Target, a bacterial VOC family protein: MCSNGGQEVQSPQPQESKPPVRMEPRGRILGIGGVFFKSANREQMREWYSKHLGLADKGAGATLPWREHDNPQKEHVTVWTVFPASTNYFDPSHASFMVNYIVDDLDALLDRLKQEGVKIDPKRMNESYGRFAWIYDLDGNKIELWQPSAKP

Starting design, a 70-residue minibinder: SFDDLVIITYNLSDGEKFNFDKVKPEIEKKLKENNKKSALIIVNDGDEEYNILFSIDRGYPFYLNKKEKR

Predicted structure:
Amino acid sequence: MCSNGGQEVQSPQPQESKPPVRMEPRGRILGIGGVFFKSANREQMREWYSKHLGLADKGAGATLPWREHDNPQKEHVTVWTVFPASTNYFDPSHASFMVNYIVDDLDALLDRLKQEGVKIDPKRMNESYGRFAWIYDLDGNKIELWQPSAKP
Amino acid sequence: SFDDLVIITYNLSDGEKFNFDKVKPEIEKKLKENNKKSALIIVNDGDEEYNILFSIDRGYPFYLNKKEKR
Repeated sequence: MCSNGGQEVQSPQPQESKPPVRMEPRGRILGIGGVFFKSANREQMREWYSKHLGLADKGAGATLPWREHDNPQKEHVTVWTVFPASTNYFDPSHASFMVNYIVDDLDALLDRLKQEGVKIDPKRMNESYGRFAWIYDLDGNKIELWQPSAKP
Repeated sequence: SFDDLVIITYNLSDGEKFNFDKVKPEIEKKLKENNKKSALIIVNDGDEEYNILFSIDRGYPFYLNKKEKR
């Protein structure tokens, strides 16, 4: 069970002794950058979410604005979108969804996850607008990790 | 810097809505012609300007930010 305020978070697969309970310096999840579905009923799904949940699609998905809890001048959006069912972007996950997490320091996070034995996809996407990597959870769900550029 | 991107701007008429699926073939053609993998798509709808990023490797756009017009 996780606790607040520097209590050690239990890892699902401890491989080595963990650092002391003190705060981790970098490699934190800041929030959700995206929630992506794939669907054979893509247009119907977009209409359903727009009608019932008010997720207004501006032609490339919907956005949900938010601010960082500990740094509220930093504004982000969570992108909601539906991929065609034929996409291979979620492969090899069999899930019909993928979550993108915004991270403050992707390299620091990946280094720690490697030491913890987390399955890390070798693919990287390094663009002027940010850096991306992918990992897999215990069920094999693909997770997208994104460190946005500090400046566009 | 966006030097590694193809920049494509769509200026929407009053009441017109942006539809990525409709313009995707044009965007992919411009990426191929410029030997680039990624595009910054700037959409102006009269009240807002918003940036959409598309990468061939991703296969669908990723929405990064929105700028309000001043």

The site combines an aromatic and aliphatic surface (target F36, V79, Y129, W146), a glycine-rich loop (target K58, G59, A60, G61) and scattered charges (target R42, E127, E144). At the start, the binder's loop from R58 to L64 lies across the hydrophobic surface, while its F18, F20, Y50 and I52 meet the glycine-rich loop.

All structures and outcomes here are computed, and no experiment backs them. Each mutant carries substitutions in the binder and is built on, and compared with, the current lead, meaning the best design so far.

Provided L53->F is present, the binder's hold on the target is predicted to tighten. Both side chains rest against target Y129 from the binder's third strand, but a ring plausibly offers the tyrosine a broader face. Binder F62 also reaches that tyrosine now, and binder S55 gains a hydrogen bond to target E127, although binder Y63 leaves target V79. This mutant becomes the current lead.

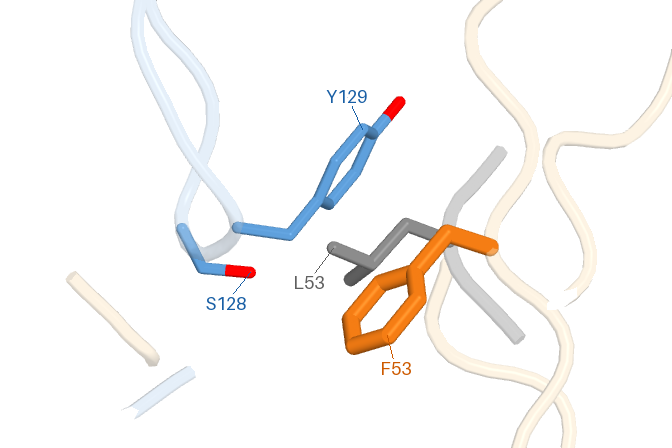
L53->F beside target S128 and Y129, with the old side chain gray, the new one orange and the target's residues blue. These views use one predicted model apiece and draw its polar contacts as dashes; a bond that most other predictions lack is treated as absent in the text.

Bearing the S55->D substitution, the binder is expected to bind less strongly. On the third strand, serine hydrogen-bonds to target E127. Aspartate touches target M125 but puts a negative charge beside that glutamate, so repulsion probably replaces a useful bond. S55 stays.

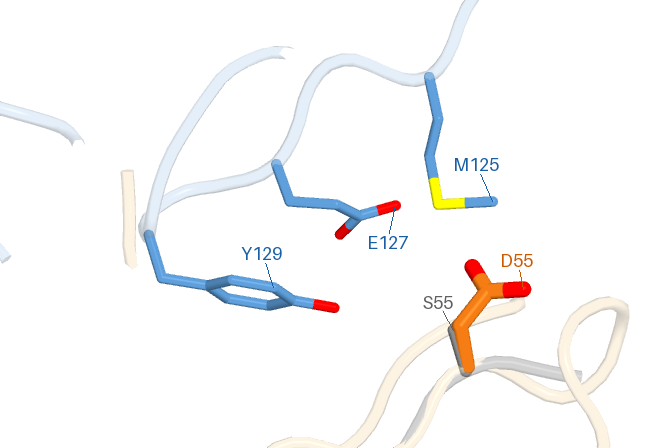
S55->D with target M125, E127 and Y129.

Upon Y63->P, the complex is predicted to form more readily. In the binder's interface loop, tyrosine lies against target K58, A62 and T63, whereas proline settles against target A60, G61, V79 and T81. Its compact ring may fit these small residues better and stiffen the loop. P63 joins F53 in the current lead.

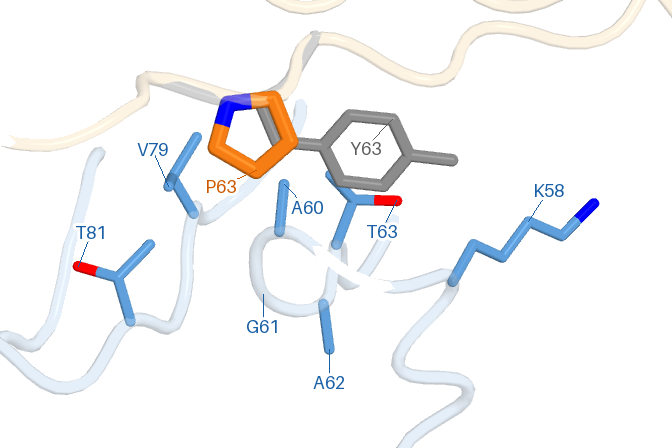
Y63->P among target K58, A60, G61, A62, T63, V79 and T81.

Against this target, the K66->P mutant is predicted to be a worse binder than the current lead. Neither residue keeps a steady target contact at this loop position, so the contacts do not explain the loss. K66 is retained.

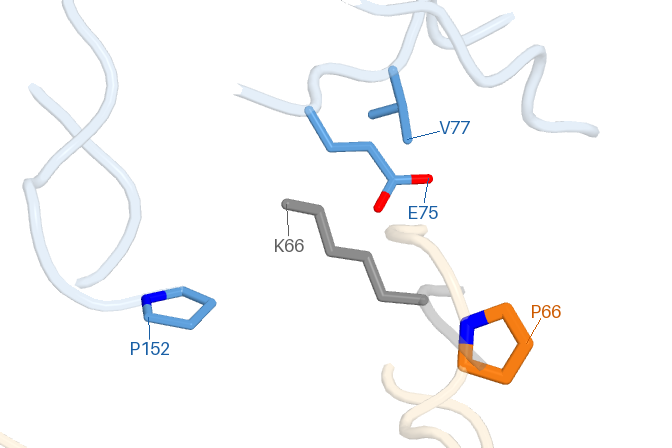
K66->P with target E75, V77 and P152.

F2->Y, N51->K and L64->Y together versus the current lead: about equivalent in computed binding. Binder Y2 touches target P152 and hydrogen-bonds to its backbone, and binder K51 grazes the same proline, whereas neither original residue has a lasting contact. Binder Y64 keeps leucine's contacts with target Y129 and W146 and adds target V77 and P152. Binder K66 gains a bond to the backbone of target E75, but binder F62 loses target F36. The added contacts bring no clear net benefit, and the mutant is set aside.

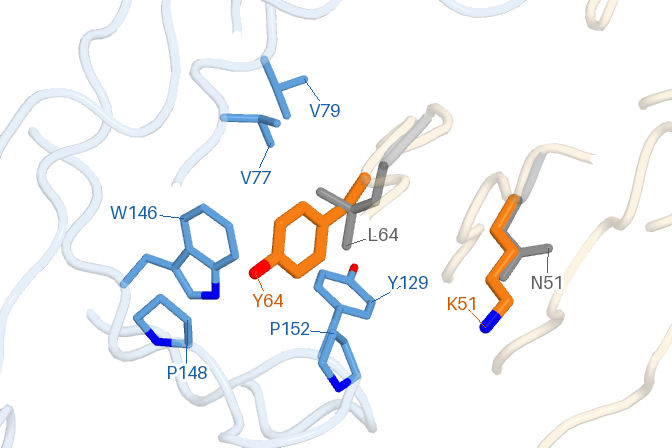
L64->Y and N51->K with target V77, Y129, W146 and P152.

For the mutant with E48->N, F62->H and K66->R, the predicted verdict is a severely impaired binder. Asparagine at loop position 48 gives up the salt bridge to target K58. The smaller, more polar histidine keeps target V79, Y129 and W146 but loses target F36 and F132, and position 66 remains out of steady contact. Binder Y50 also loses its bond to the backbone of target K58. Lost charge pairing and lost hydrophobic cover could both contribute, and nothing is kept.

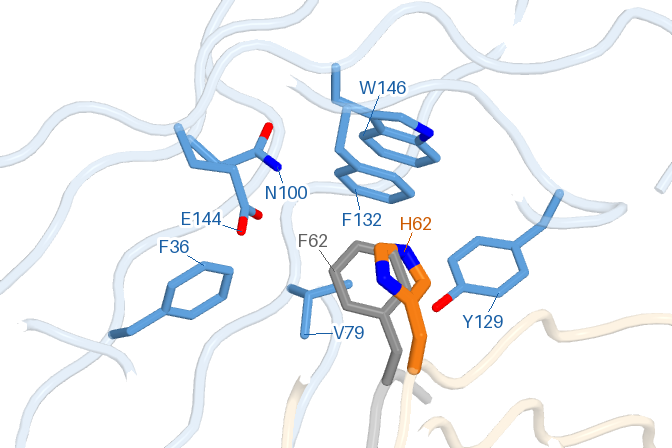
F62->H with target F36, V79, Y129, F132 and W146.

With F18->L, D21->S and R58->N present, the binder's hold is predicted to loosen greatly. In the current lead, binder F18 covers target G59, and binder D21 forms salt bridges with target R42 and R46. Binder R58 lies along target F36, F83, Y89 and M125, hydrogen-bonding to the tyrosine and pairing with target E144. The mutant cannot be placed reliably, so its contacts are unknown and no single substitution can be blamed. It is dropped.

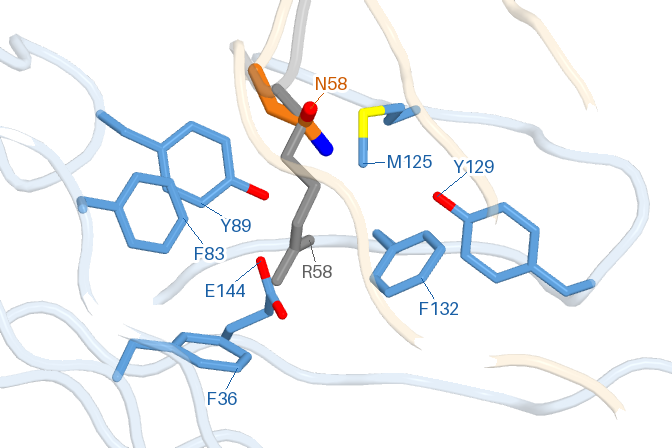
R58->N, with the mutant laid onto the earlier design's pose, near target F36, F83, Y89 and E144.

Bearing F20->K, the binder is expected to bind far less strongly. F20, in the first helix, sits against target A60 and shares a backbone hydrogen bond with target G59. Lysine has the same backbone atoms, yet no dependable placement emerges, which suggests that a bulky hydrophobic side chain helps seat this helix. F20 stays.

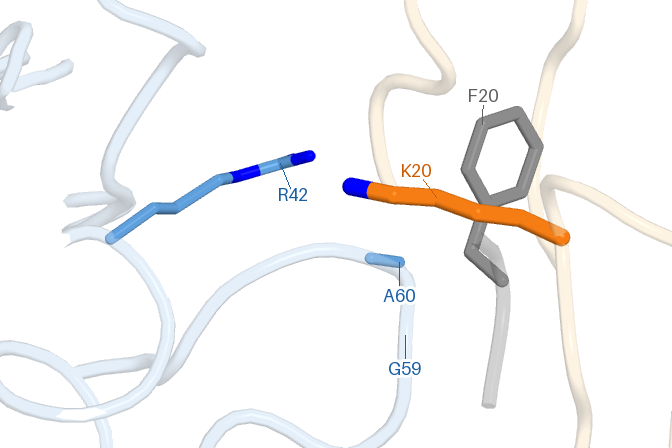
F20->K with target R42, G59 and A60.

Upon F62->I, the modelled complex forms less readily. Isoleucine still touches target V79 and Y129 but loses target F36, F132 and W146. Hydrophobicity alone seems insufficient at this loop position, where the reach and flat face of phenylalanine probably suit the surrounding aromatics. The current lead keeps F62.

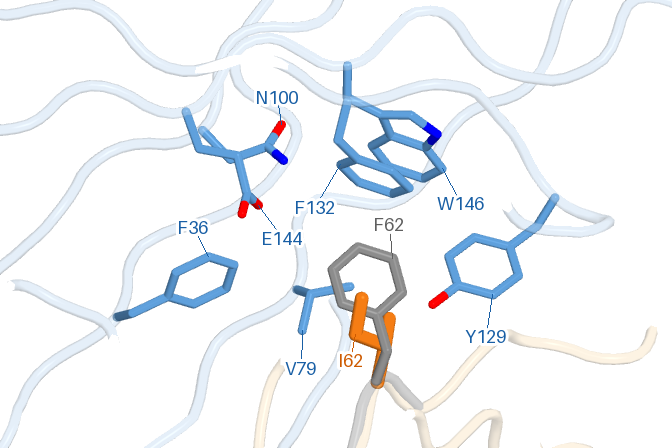
F62->I with target F36, V79, Y129, F132 and W146.

Against the target, the mutant with D57->L, R58->Y and F62->V is predicted to be a far worse binder than the current lead. These substitutions alter loop residues that supply a backbone hydrogen bond with target K123, the salt bridge to target E144 and much of the aromatic packing. The mutant's position on the target is too uncertain to read new contacts, though valine may share isoleucine's lack of reach. None is carried forward.

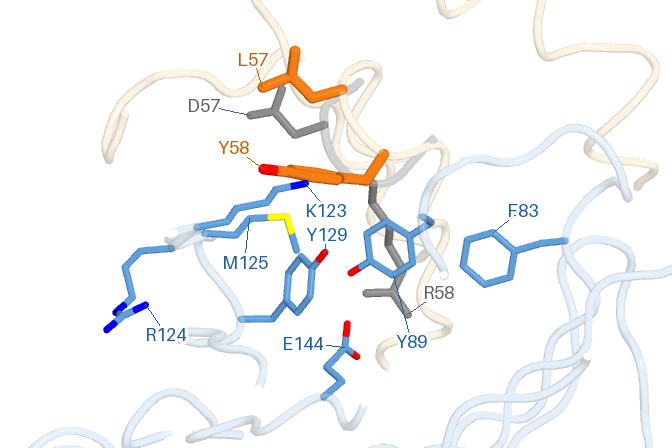
R58->Y and D57->L, with the mutant laid onto the earlier design's pose, near target F83, Y89, K123 and E144.

F18->L versus the current lead: weaker in predicted binding. Phenylalanine in this loop lies on target G59, while leucine only brushes target K58 and G59. The backbone bond from binder F20 to that glycine disappears, although binder D45 gains a salt bridge to target K58. A flat ring probably covers the exposed glycine backbone better, and F18 stays.

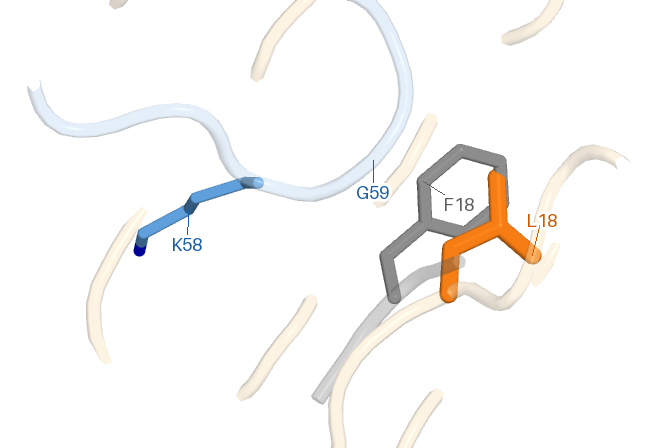
F18->L with target K58 and G59.

For the F20->W mutant, the computed verdict is a roughly equivalent binder. Tryptophan preserves the helix's backbone bond to target G59 but loses the packing against target A60, while binder Y60 gains a bond to the backbone of target V82. This large aromatic appears tolerable where lysine is not. F20 is retained.

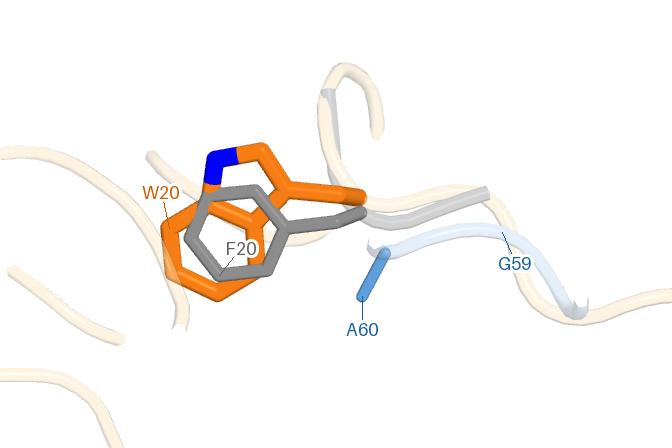
F20->W with target G59 and A60.

Provided F18->L, N19->D and N65->S are present, the binder's hold is predicted to loosen. Leucine again only skims target K58 and G59, and binder F20 loses both its backbone bond to target G59 and its packing against target A60. The other loop substitutions remove faint contacts, from binder position 19 to target E43, R46 and G59, and from binder position 65 to target T63. Given its effect alone, F18->L could account for the decline. The current lead stands.

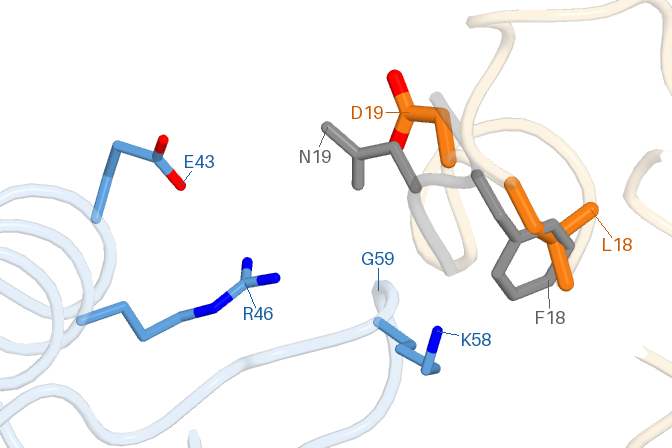
F18->L and N19->D with target E43, R46, K58 and G59.

Bearing F53->N, R58->V and F62->M, the binder is expected to bind less strongly. Binder N53 still meets target Y129, but valine exchanges arginine's bonds to target Y89 and E144 for contact with target E127 and F132, and methionine misses target F36 and V79. The binder shifts, and its Y50 leaves target K58. The causes cannot be separated, and the mutant is dropped.

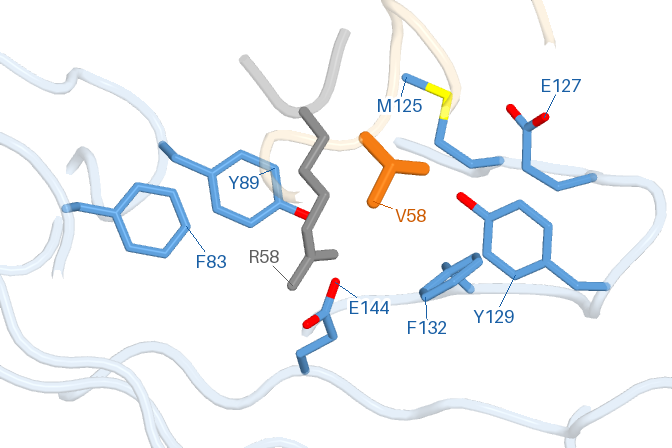
R58->V with target Y89, E127, F132 and E144.

Upon Y60->S, L64->Y and E68->D, the complex is predicted to form more readily. Serine keeps only target F83, giving up tyrosine's contacts with target R42, T81, V82 and P84. Binder Y64 adds target V77, while binder D68 comes close to the like charge of target E75. These loop contacts do not readily explain the gain, and no substitution is isolated. All three enter the current lead.

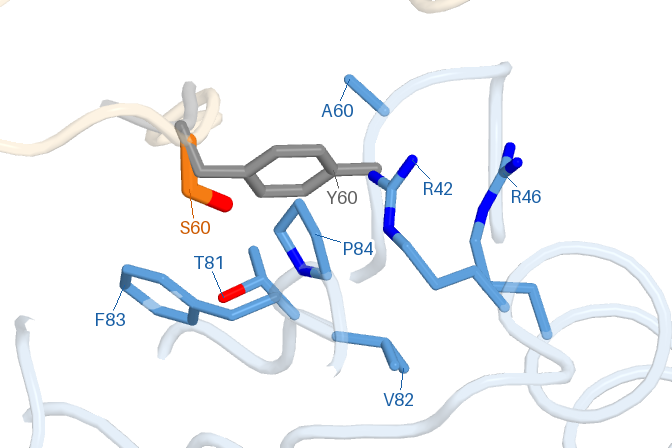
Y60->S with target R42, T81, V82, F83 and P84.

Against the target, the mutant with F18->M, F20->Y and K67->R is a worse predicted binder than the current lead. Binder positions 18 and 20 keep their contacts with target G59 and A60, and position 67 has no steady partner either way. The contacts leave the loss unexplained, and nothing is kept.

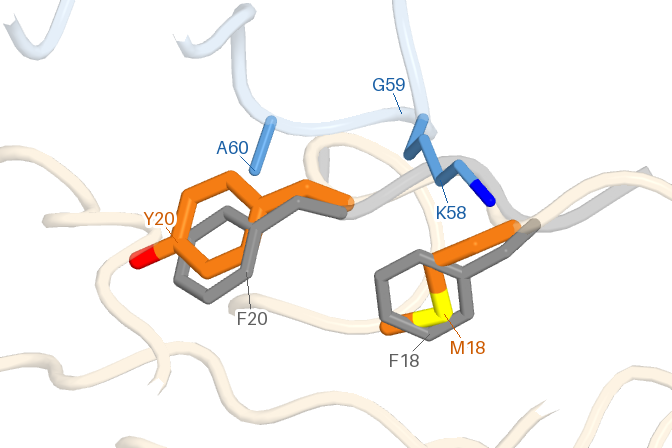
F20->Y and F18->M with target K58, G59 and A60.

N51->K versus the current lead: about equivalent in modelled binding. Asparagine on the third strand has no lasting contact, and lysine merely grazes target P152, which binder Y64 now also touches. N51 stays.

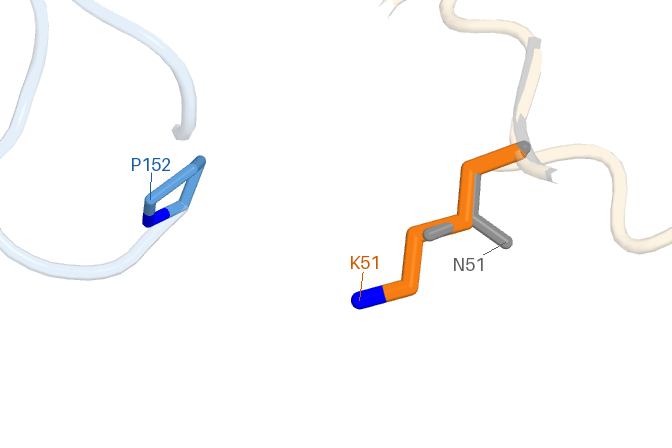
N51->K with target P152.

For K66->P on the current lead, the predicted verdict is a roughly equivalent binder. Lysine brushes target E75 and K151, whereas proline rests on target P152. That contact might offset the cost seen in the earlier background. K66 stays.

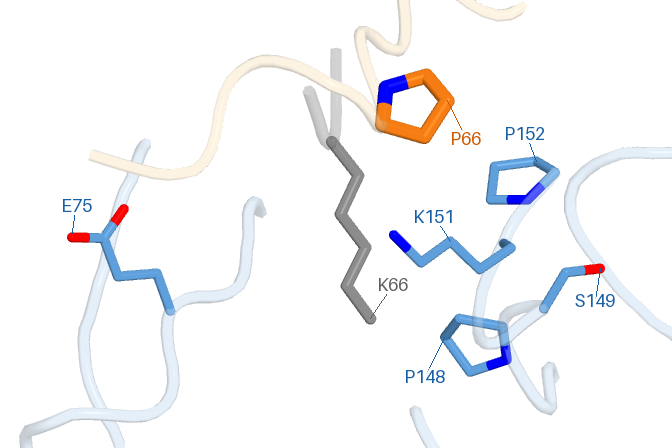
K66->P with target E75, K151 and P152.

Provided I52->Q is present, the binder's hold is predicted to loosen. Isoleucine on the third strand sits against target A60, which glutamine hardly reaches. A polar amide is probably a poor partner for that methyl group, and I52 is retained.

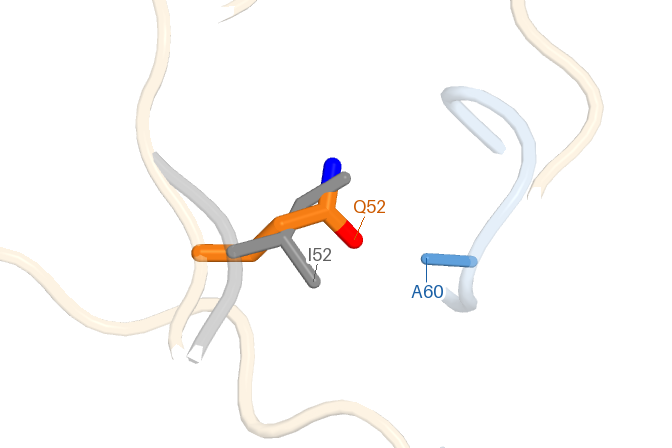
I52->Q with target A60.

The best design overall carries L53->F, Y60->S, Y63->P, L64->Y and E68->D. Its interface is confidently modelled, and its predicted binding is far better than at the start.

Final design: SFDDLVIITYNLSDGEKFNFDKVKPEIEKKLKENNKKSALIIVNDGDEEYNIFFSIDRGSPFPYNKKDKR

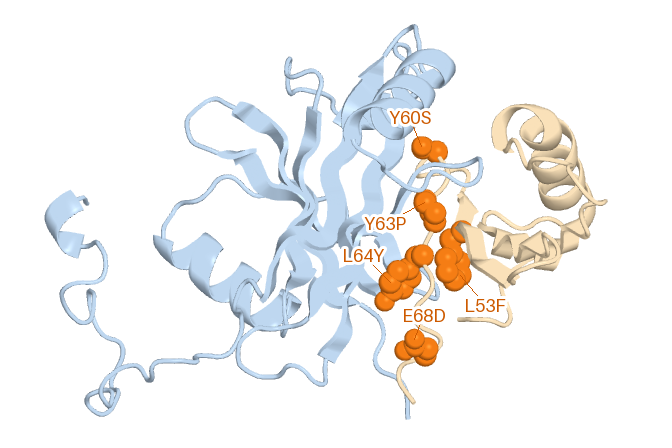
The whole final complex, target pale blue and binder pale orange, with side chains that differ from the start as orange spheres.

The predictions favor a binder with F53 against target Y129, F62 among the target's aromatics and a compact P63 against target G61 and V79. Along the target's glycine-rich loop, they favor binder F18, phenylalanine or tryptophan at 20 and a nonpolar I52. Binder S55 suits target E127. The salt bridges from binder R58, E48 and D21 look worth keeping, although these residues change only in combinations, and binder S60, Y64 and D68 are likewise supported only as a set. In the binder, the predictions disfavor an acid at 55, lysine at 20, glutamine at 52 and branched aliphatics in place of the rings at 18 and 62.